# Reading a minibinder interface on a fungal phosphatase domain

An arginine on a surface loop stood out at this binding site, offering a positive charge between a hydrophobic patch and a run of glutamates. It belonged to the target, a tyrosine specific protein phosphatases domain-containing protein from Ceratobasidium sp. AG-Ba.

Target sequence: MAHLTPTQVTQYMAGSNRKLFRSAAPHYKYPPGDEIQNIDDGCAAVLESYNIRVIISLNGEPYDQPSQDRLRGLGIDYHHYPIVDFTAPTIDQLQEMFENYGETPENSAALIHCGAGIGRTGTAVSAIQLYLTGGNTDRAVWEDNGVEREPQFRVLGDLRRLLNPN

Starting 69-residue minibinder: SFEERYEKLSEEQKKEFFEFMKNVGLEKMRELAKKYEETGGKLSDEEMEEYRKIQERLFRVHRNFFLER

Predicted complex (target, then binder):
């Protein structure tokens, strides 16, 4: 059974021709959590069905080597940013994630996930939206995206100020 | 990595980086993004093309800044 359930981010994507999806980690199940991630046949089929060509993972652990090899064989770029749960990416990491999103082929898709797919994922999704809108989202939007902790709100506020300094 | 190169920048160089980002057209991008949201996606073809061109410049800002520096 496939335990990868992407949800499309549709708001504040502002005419981008690169779809963005978000999810929990592959096979995420509480308990025992998110440290067991693998790209089995079911996950691969889901990735192909959504035309996902870029994966940005903020989970603490990377995928195992067989999973990374499978993604390479499918032509899917995998980018791992180990972010401790309940903490925030740096501005530099958010910039890199946005550039990786931008390398997604036109009319295909990127997937962002962490463990549960809530706080860290919501922070990265909110950053993509900030870049695409030139700094035109706010805390309420970030909360709706699942941002959970003050360091996460703080880095998004810093990013917004950089993108919209006046 | 980008993070390592960015962290090595002086305060003046960090300011230069963000002035470089402003030159990609962020003010126009914000205007177009706001119009897109307020009108439910009703930008002209010319406006959409301009918006996508600014997005492409922004996708490459890291690469463009550090290649010339």
């Amino acid at each position: 059974m496939a335990h990868l359930t992407p949800t499309q981010v549709t708001q504040y994507m502002a005419g981008s021709n690169r779809k963005l999806f978000r999810s929990a980690a592959p096979h995420y199940k509480y308990p025992p959590g998110d440290e067991i991630q693998n790209i089995d046949d079911g996950c691969a089929a889901v990735l192909e069905s959504y035309n996902i060509r870029v994966i940005i993972s903020l989970n603490g652990e990377p995928y195992d080597q067989p999973s990374q090899d499978r993604l390479r064989g499918l032509g899917i770029d995998y980018h791992h940013y180990p972010i401790v749960d309940f903490t925030a990416p740096t501005i530099d990491q958010l910039q890199e994630m946005f550039e990786n999103y931008g390398e997604t082929p036109e009319n295909s898709a990127a997937l962002i996930h962490c463990g549960a797919g809530i706080g860290r994922t919501g922070t990265a999704v909110s950053a993509i939206q900030l870049y695409l809108t030139g700094g035109n989202t706010d805390r309420a939007v970030w909360e709706d995206n699942g941002v959970e902790r003050e360091p996460q709100f703080r880095v998004l506020g810093d990013l917004r100020r950089l993108l919209n300094p006046n | 990595s980008f993070e390592e190169r960015y962290e090595k920048l002086s305060e003046e160089q960090k300011k230069e980086f963000f002035e470089f980002m402003k030159n990609v057209g962020l003010e126009k991008m914000r205007e177009l993004a706001k119009k897109y949201e307020e009108t439910g996606g009703k930008l002209s073809d010319e406006e959409m093309e301009e918006y996508r061109k600014i997005q492409e410049r922004l996708f490459r800002v890291h690469r463009n800044f550090f290649l010339e520096r």

All structures and binding changes here were computed, and none was measured. Each mutant was made from, and compared with, the best design so far, called the parent sequence. Substitutions always refer to the binder, and the target's residues are marked as such.

## The central helices and their charged edge

The first mutant combined p.Phe18Arg, p.Leu26Tyr, p.Gln55Arg and p.Arg60Asn. The original residues had packed against target Leu162, Leu163 and Leu132 and grazed target Glu99, respectively. Against the parent sequence, this set likely lost on predicted binding. No reliable pose emerged. Placing arginines beside leucines may have been costly, but the effects could not be separated.

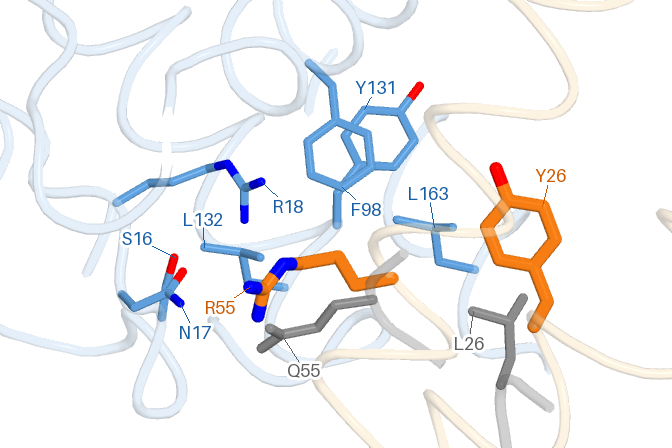
Close-up of p.Gln55Arg and p.Leu26Tyr with target Phe98, Leu132 and Leu163, showing old side chains in gray, new ones in orange and target residues in blue. Each close-up shows one of several predicted models, with close polar atoms joined by dashes; only those that persist from model to model count as bonds in the text.

Next, p.Glu56Leu replaced a glutamate that formed a salt bridge with target Arg18 while lying near target Glu106. The prediction flagged it as probably looser than the parent sequence, and its placement was uncertain. Leucine cannot pair with arginine, so the bridge was presumably worth more than any relief from the neighbouring negative charge.

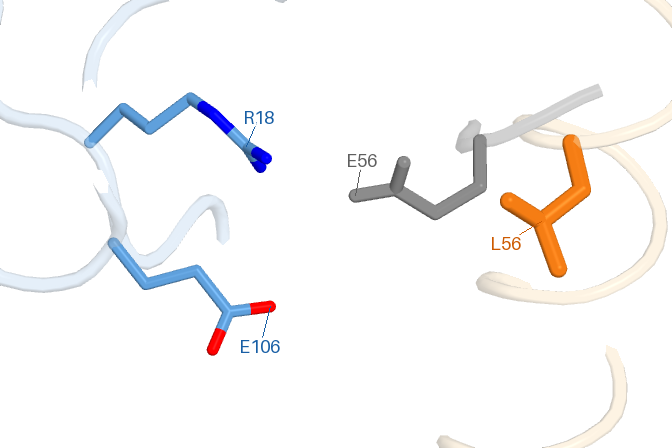
The p.Glu56Leu mutant laid onto the parent's pose, with target Arg18 and Glu106.

Another mutant carried p.Tyr6Glu, p.Lys22Leu, p.Tyr36Met and p.Arg63Lys. Tyr6 had rested on target Asp92, Lys22 on target Pro165, and Tyr36 on target Ala14 and Gly15, while Arg63 paired with target Glu103. The modelled complex appeared less stable than the parent's and had no well-defined arrangement. Bringing another acid toward target Asp92 was one possible liability.

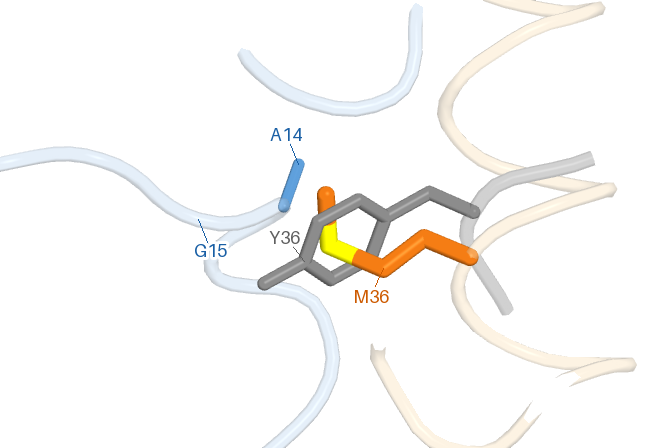
Close-up of p.Tyr36Met with target Ala14 and Gly15.

The set p.Glu7Asp, p.Leu26Ala, p.Glu56Met and p.Arg63Tyr altered an acid near target Asp92, the contact with target Leu163, and the partners of target Arg18 and Glu103. The predicted outcome for engagement of the target was a loss. No pose could be trusted, though removing both salt bridges offered a plausible explanation.

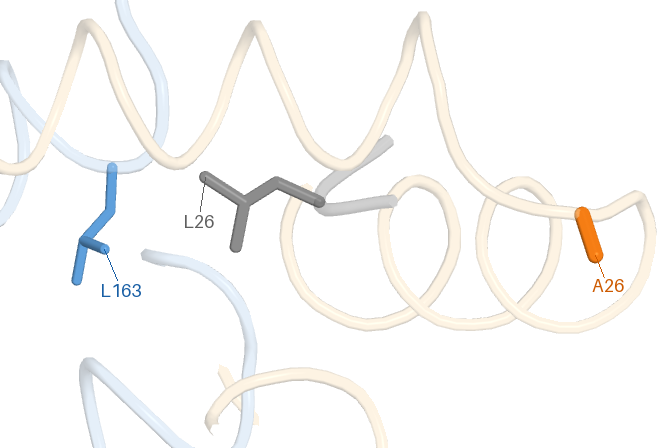
The p.Leu26Ala substitution with target Leu163, the mutant laid onto the parent's pose.

On its own, p.Leu26Phe enlarged the side chain lying against target Leu163. It was a computed regression from the parent sequence. The binder found no dependable position, leaving the cause unclear, but added hydrophobic bulk evidently did not help here.

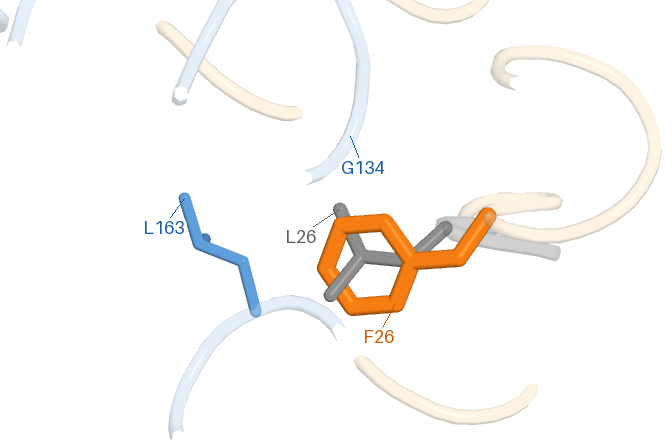
Close-up of p.Leu26Phe with target Gly134 and Leu163.

## The amino terminus and the neighbouring helices

The substitution p.Glu3Asn neutralized a glutamate pressed against target Asp92. Against the parent sequence, it likely won on predicted binding, and it was carried forward. Asn3 lay against target Glu96 and binder Met21 reached target Leu163, although binder Phe2 left target Asp92 and binder His62 lost its backbone hydrogen bond to target Glu99. An uncharged amide probably eased repulsion at this acidic patch while remaining comfortable in water.

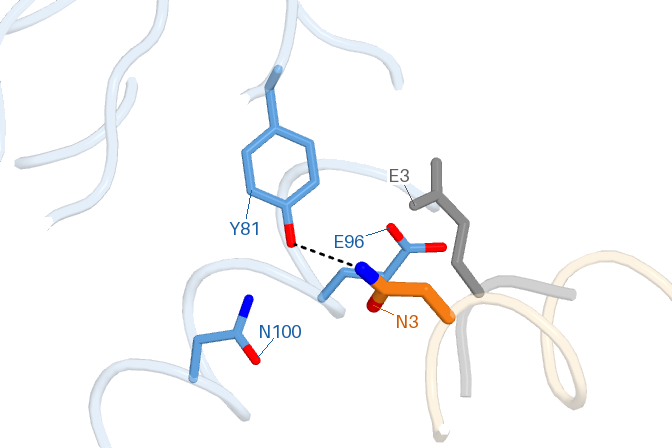
The p.Glu3Asn substitution with target Tyr81, Glu96 and Asn100, the old binder laid onto the new pose.

The following mutant joined the reversion p.Asn3Glu to p.Arg52Lys, p.Glu56Lys and p.His62Tyr. The outgoing residues had touched target Glu96, the backbone of target Gly15, target Arg18 and target Glu99, respectively. It was flagged as probably far looser than the parent sequence in the model, with no credible pose. Like charges may have met at both ends, with Glu3 near the target's acids and Lys56 near target Arg18.

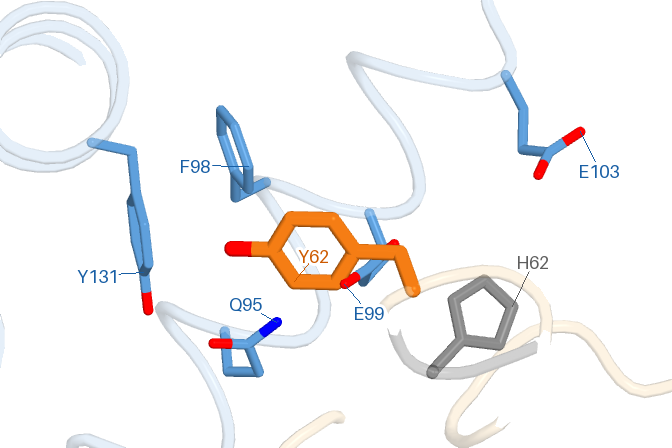
The p.His62Tyr substitution with target Phe98, Glu99 and Glu103, the mutant laid onto the parent's pose.

Then came p.Phe2Trp, p.Leu26Ala, p.Met29Ser and p.Glu56Ser. Phe2 had no persistent partner, Leu26 and Met29 covered target Leu163 and Leu132, and Glu56 paired with target Arg18. Carrying these changes, the predicted complex appeared much less stable than the parent's. Its geometry was unresolved, but the smaller side chains probably sacrificed both packing and charge pairing.

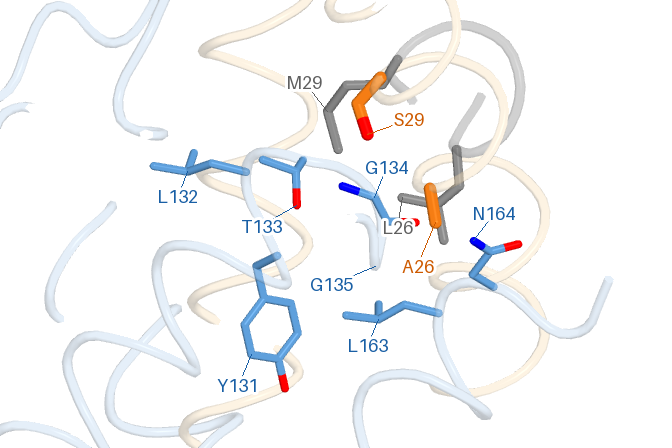
The p.Met29Ser and p.Leu26Ala substitutions with target Leu132, Thr133 and Leu163, the mutant laid onto the parent's pose.

The pair p.Met29Leu and p.Arg60Glu changed the methionine on target Leu132 and an arginine near target Arg18. The computed outcome for engagement was a loss. The binder shifted, putting Leu29 on target Thr133 and leaving Glu60 without a regular partner. Binder Phe2 gained contacts with target Ile91, Asp92 and Gln95, but binder Tyr6, Phe18 and Met21 lost packing. That trade may have been unfavorable, though neither substitution could be blamed alone.

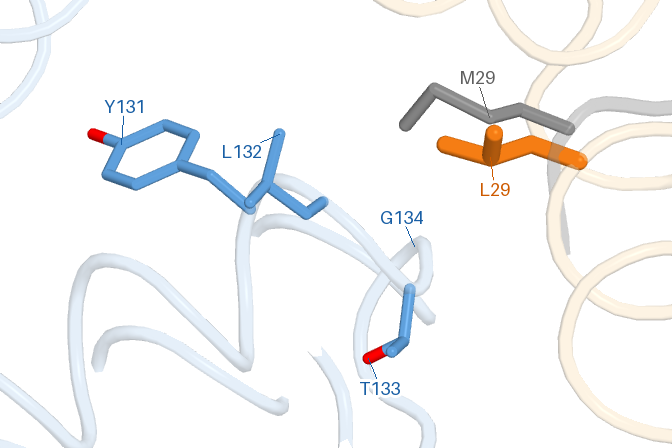
Close-up of p.Met29Leu with target Leu132, Thr133 and Gly134.

## The target loops beside Leu132

One mutant brought together p.Arg5Lys, p.Phe18Asp, p.Arg52Lys and p.Gln55Val. Arg5 had no lasting contact, and Phe18 packed against target Ile91 and Leu162. Arg52 and Gln55 hydrogen-bonded to the backbone of target Gly15 and Ala14, respectively, with Gln55 also touching target Leu132. The result was a predicted improvement on the parent sequence, and all four substitutions were kept.

In a shifted pose, Lys52 lay along target Gly15 and hydrogen-bonded to target Asn17, while Val55 packed against target Gly15 and Leu132. Neither Lys5 nor Asp18 held a contact. Binder His62 moved from target Glu99 to Tyr131, and binder Phe66 met target Gln95. Compact, nonpolar valine may have suited the leucine surface, but no substitution was tested alone.

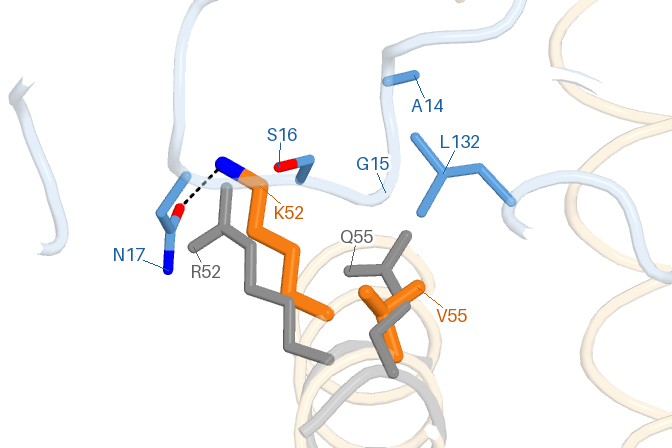
Close-up of p.Arg52Lys and p.Gln55Val with target Gly15, Asn17 and Leu132.

Next were p.Met29Phe and p.Arg30Gln. Met29 had sat on target Leu132, while Arg30 hydrogen-bonded to the backbones of target Gly134 and Leu163 and lay against target Asn136 and Asn164. Against the parent sequence, the pair likely lost heavily on predicted binding. Phe29 spread over target Leu132, Thr133 and Gly134. Gln30 bonded to target Gly134 and Asn164 but no longer reached target Leu163 or Asn136. Arginine's reach may have been missed, or the ring may have fitted poorly.

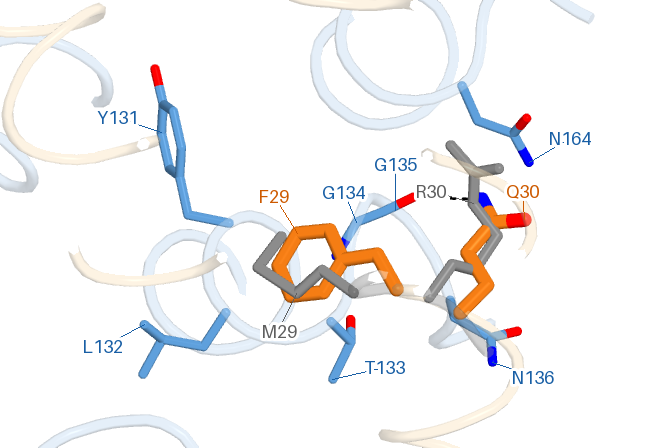
Close-up of p.Arg30Gln and p.Met29Phe with target Leu132, Gly134, Asn136 and Asn164.

The combination p.Phe2Val, p.Arg30Glu, p.Met48Glu and p.Phe66Ser replaced the same arginine, phenylalanines resting on target Leu162 and Gln95, and a methionine brushing target Ala14. The computation flagged it as probably much looser than the parent sequence and gave no convincing pose. Glutamate cannot donate hydrogen bonds to backbone carbonyls as arginine does, which may have contributed.

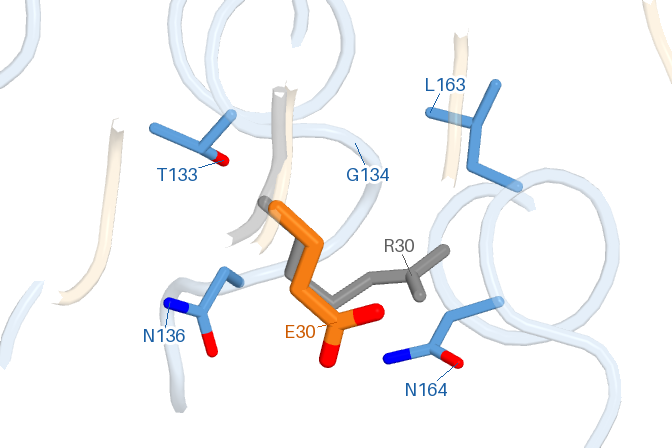
Close-up of p.Arg30Glu with target Gly134, Asn136, Leu163 and Asn164.

In p.Phe2Arg, p.Glu37Ile, p.Met48Phe and p.Phe59Tyr, the positions touching target Leu162 and Ala14 changed again. So did Glu37, hydrogen-bonded to the backbone of target Tyr12, and Phe59, nestled among target Arg18, Phe98, Tyr101 and Gly102. The modelled complex appeared far less stable than the parent's, with no settled orientation. Burying a hydroxyl at position 59 was one possible cost among several.

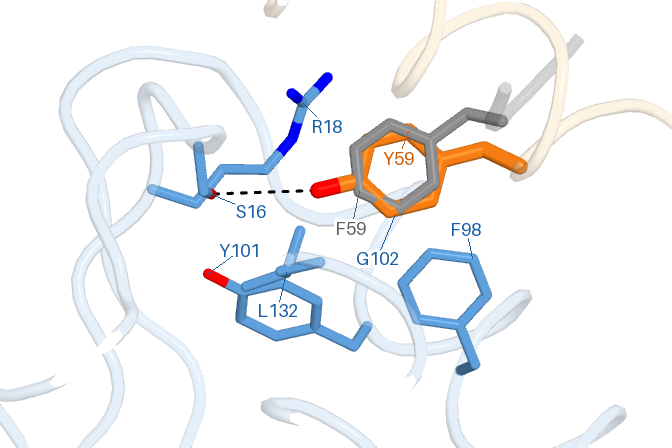
Close-up of p.Phe59Tyr with target Arg18, Phe98, Tyr101 and Gly102.

Alone, p.Glu37Thr shortened the residue that packed and hydrogen-bonded against target Tyr12. The predicted outcome for engagement was essentially no change, so the parent sequence stayed. Thr37 only skimmed target Tyr12, while binder Leu67 picked up target Glu99. The original bond probably added little, as is common where water competes.

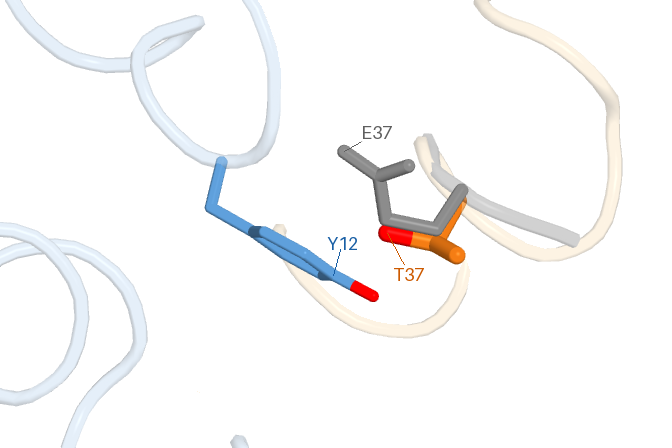
Close-up of p.Glu37Thr with target Tyr12.

With p.Leu26His, a leucine by then only loosely touching target Gly134 and Leu163 became polar. The model showed no clear change from the parent sequence, and leucine was retained. His26 packed against target Gly134 and bonded to the backbone of target Leu163. Binder Arg30 lost its own bond to that backbone and bonded to target Asn136, suggesting an even exchange.

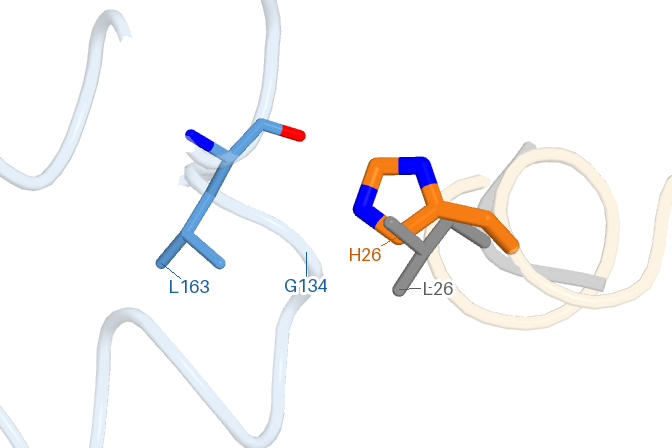
Close-up of p.Leu26His with target Gly134 and Leu163.

## The fourth helix and the margins of the site

A further mutant held p.Glu37Asp, p.Met48Arg, p.Glu56Ile and p.Phe59Asn. These altered the contacts with target Tyr12 and Ala14, the bridge to target Arg18, and the ring beside target Phe98. Against the parent sequence, it likely lost on predicted binding. The binder docked differently: Asp37 bonded to the backbone of target Ile91 and Asp92, Asn59 bonded to that of target Tyr131, Arg48 grazed target Arg161 and Leu162, and Ile56 had no consistent partner. Losing both the bridge and the ring may have released the original pose.

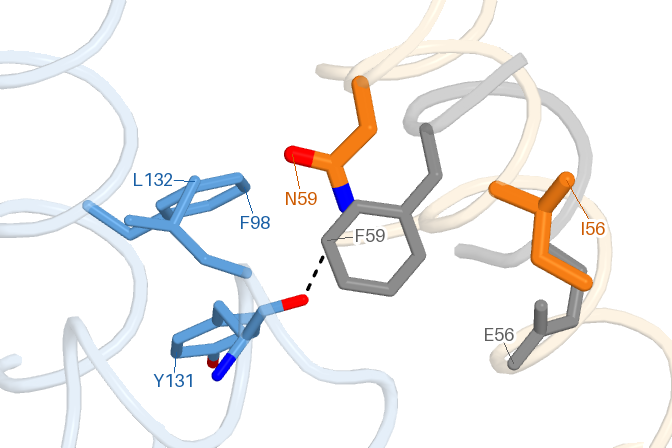
The p.Phe59Asn and p.Glu56Ile substitutions with target Phe98, Tyr131 and Leu132, the old binder laid onto the new pose.

The substitution p.Ser1Met was paired with p.Met29Leu. Ser1 had made a backbone hydrogen bond to target Asp92, and Met29 packed against target Leu132. The prediction flagged the pair as probably far tighter than the parent sequence, and both were adopted.

Met1 lay against target Asp158, and Leu29 covered target Leu132, Thr133 and Gly134. Binder Asn3 reached target Ile91 and the backbone of binder Lys5 bonded to target Asp92, although binder Glu4 also approached that acid and binder His62 left target Tyr131. A reseated amino terminus may have helped. Because p.Met29Leu had also appeared in a losing mutant, any benefit from it seemed to depend on context.

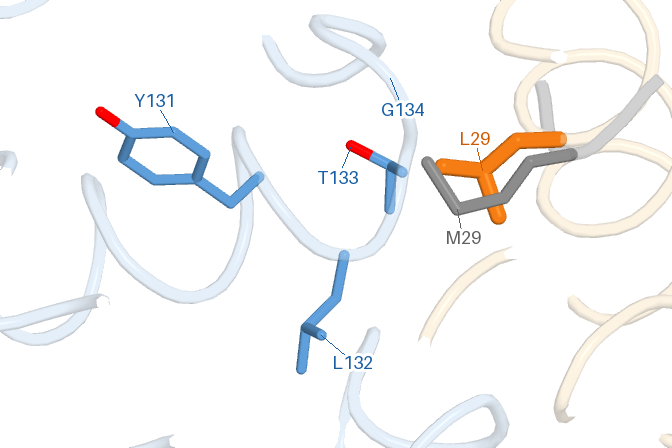
Close-up of p.Met29Leu with target Tyr131, Leu132, Thr133 and Gly134.

By itself, p.Arg63Lys kept the charge of a residue that packed and formed a salt bridge with target Glu103, close to target Arg18. The modelled complex appeared less stable than the parent's. Lys63 lost the bridge and only brushed target Glu99, while binder Lys5 lost its own bridge to that glutamate and its packing on target Gln95 and Glu96. Arginine's longer reach and broad guanidinium group probably mattered beyond charge alone.

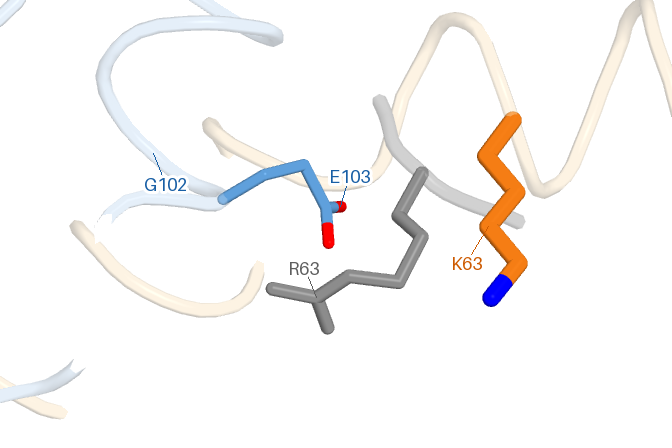
Close-up of p.Arg63Lys with target Gly102 and Glu103.

## What the site favored

The best design carried p.Ser1Met, p.Glu3Asn, p.Arg5Lys, p.Phe18Asp, p.Met29Leu, p.Arg52Lys and p.Gln55Val. Its interface was modelled with confidence, and its predicted binding was far better than the starting design's.

Final sequence: MFNEKYEKLSEEQKKEFDEFMKNVGLEKLRELAKKYEETGGKLSDEEMEEYKKIVERLFRVHRNFFLER

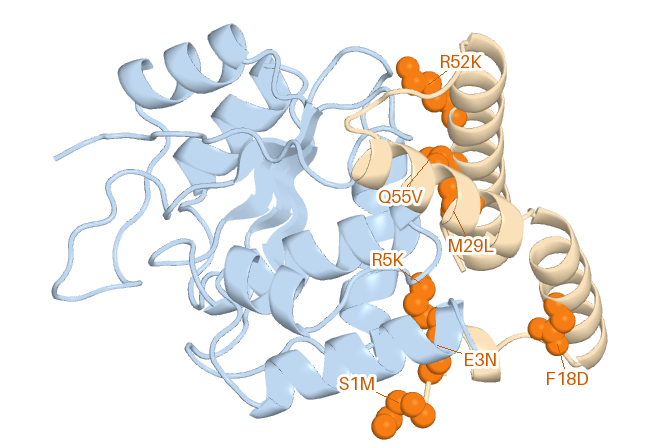
The whole final complex, with the target in pale blue, the binder in pale orange and side chains that differ from the start as orange spheres.

The predictions favored a nonpolar centre, with binder Leu29 and Val55 on target Leu132 and binder Leu58 and Phe59 on target Phe98. Around it, binder Arg30 and Tyr51 bonded to the target backbone, binder Lys52 met target Asn17, and binder Lys5 paired with target Glu96 and Glu99. These preferences rested on contacts and combined substitutions.

Single substitutions gave firmer support for an acid at binder position 56 facing target Arg18, arginine at 63 facing target Glu103, and a neutral amide at 3 beside the acidic patch. Binder position 37 tolerated threonine and position 26 tolerated histidine. The predictions argued against phenylalanine at 26, against breaking the salt bridge at 56 or 63, and, less directly, against replacing binder Arg30 or Phe59.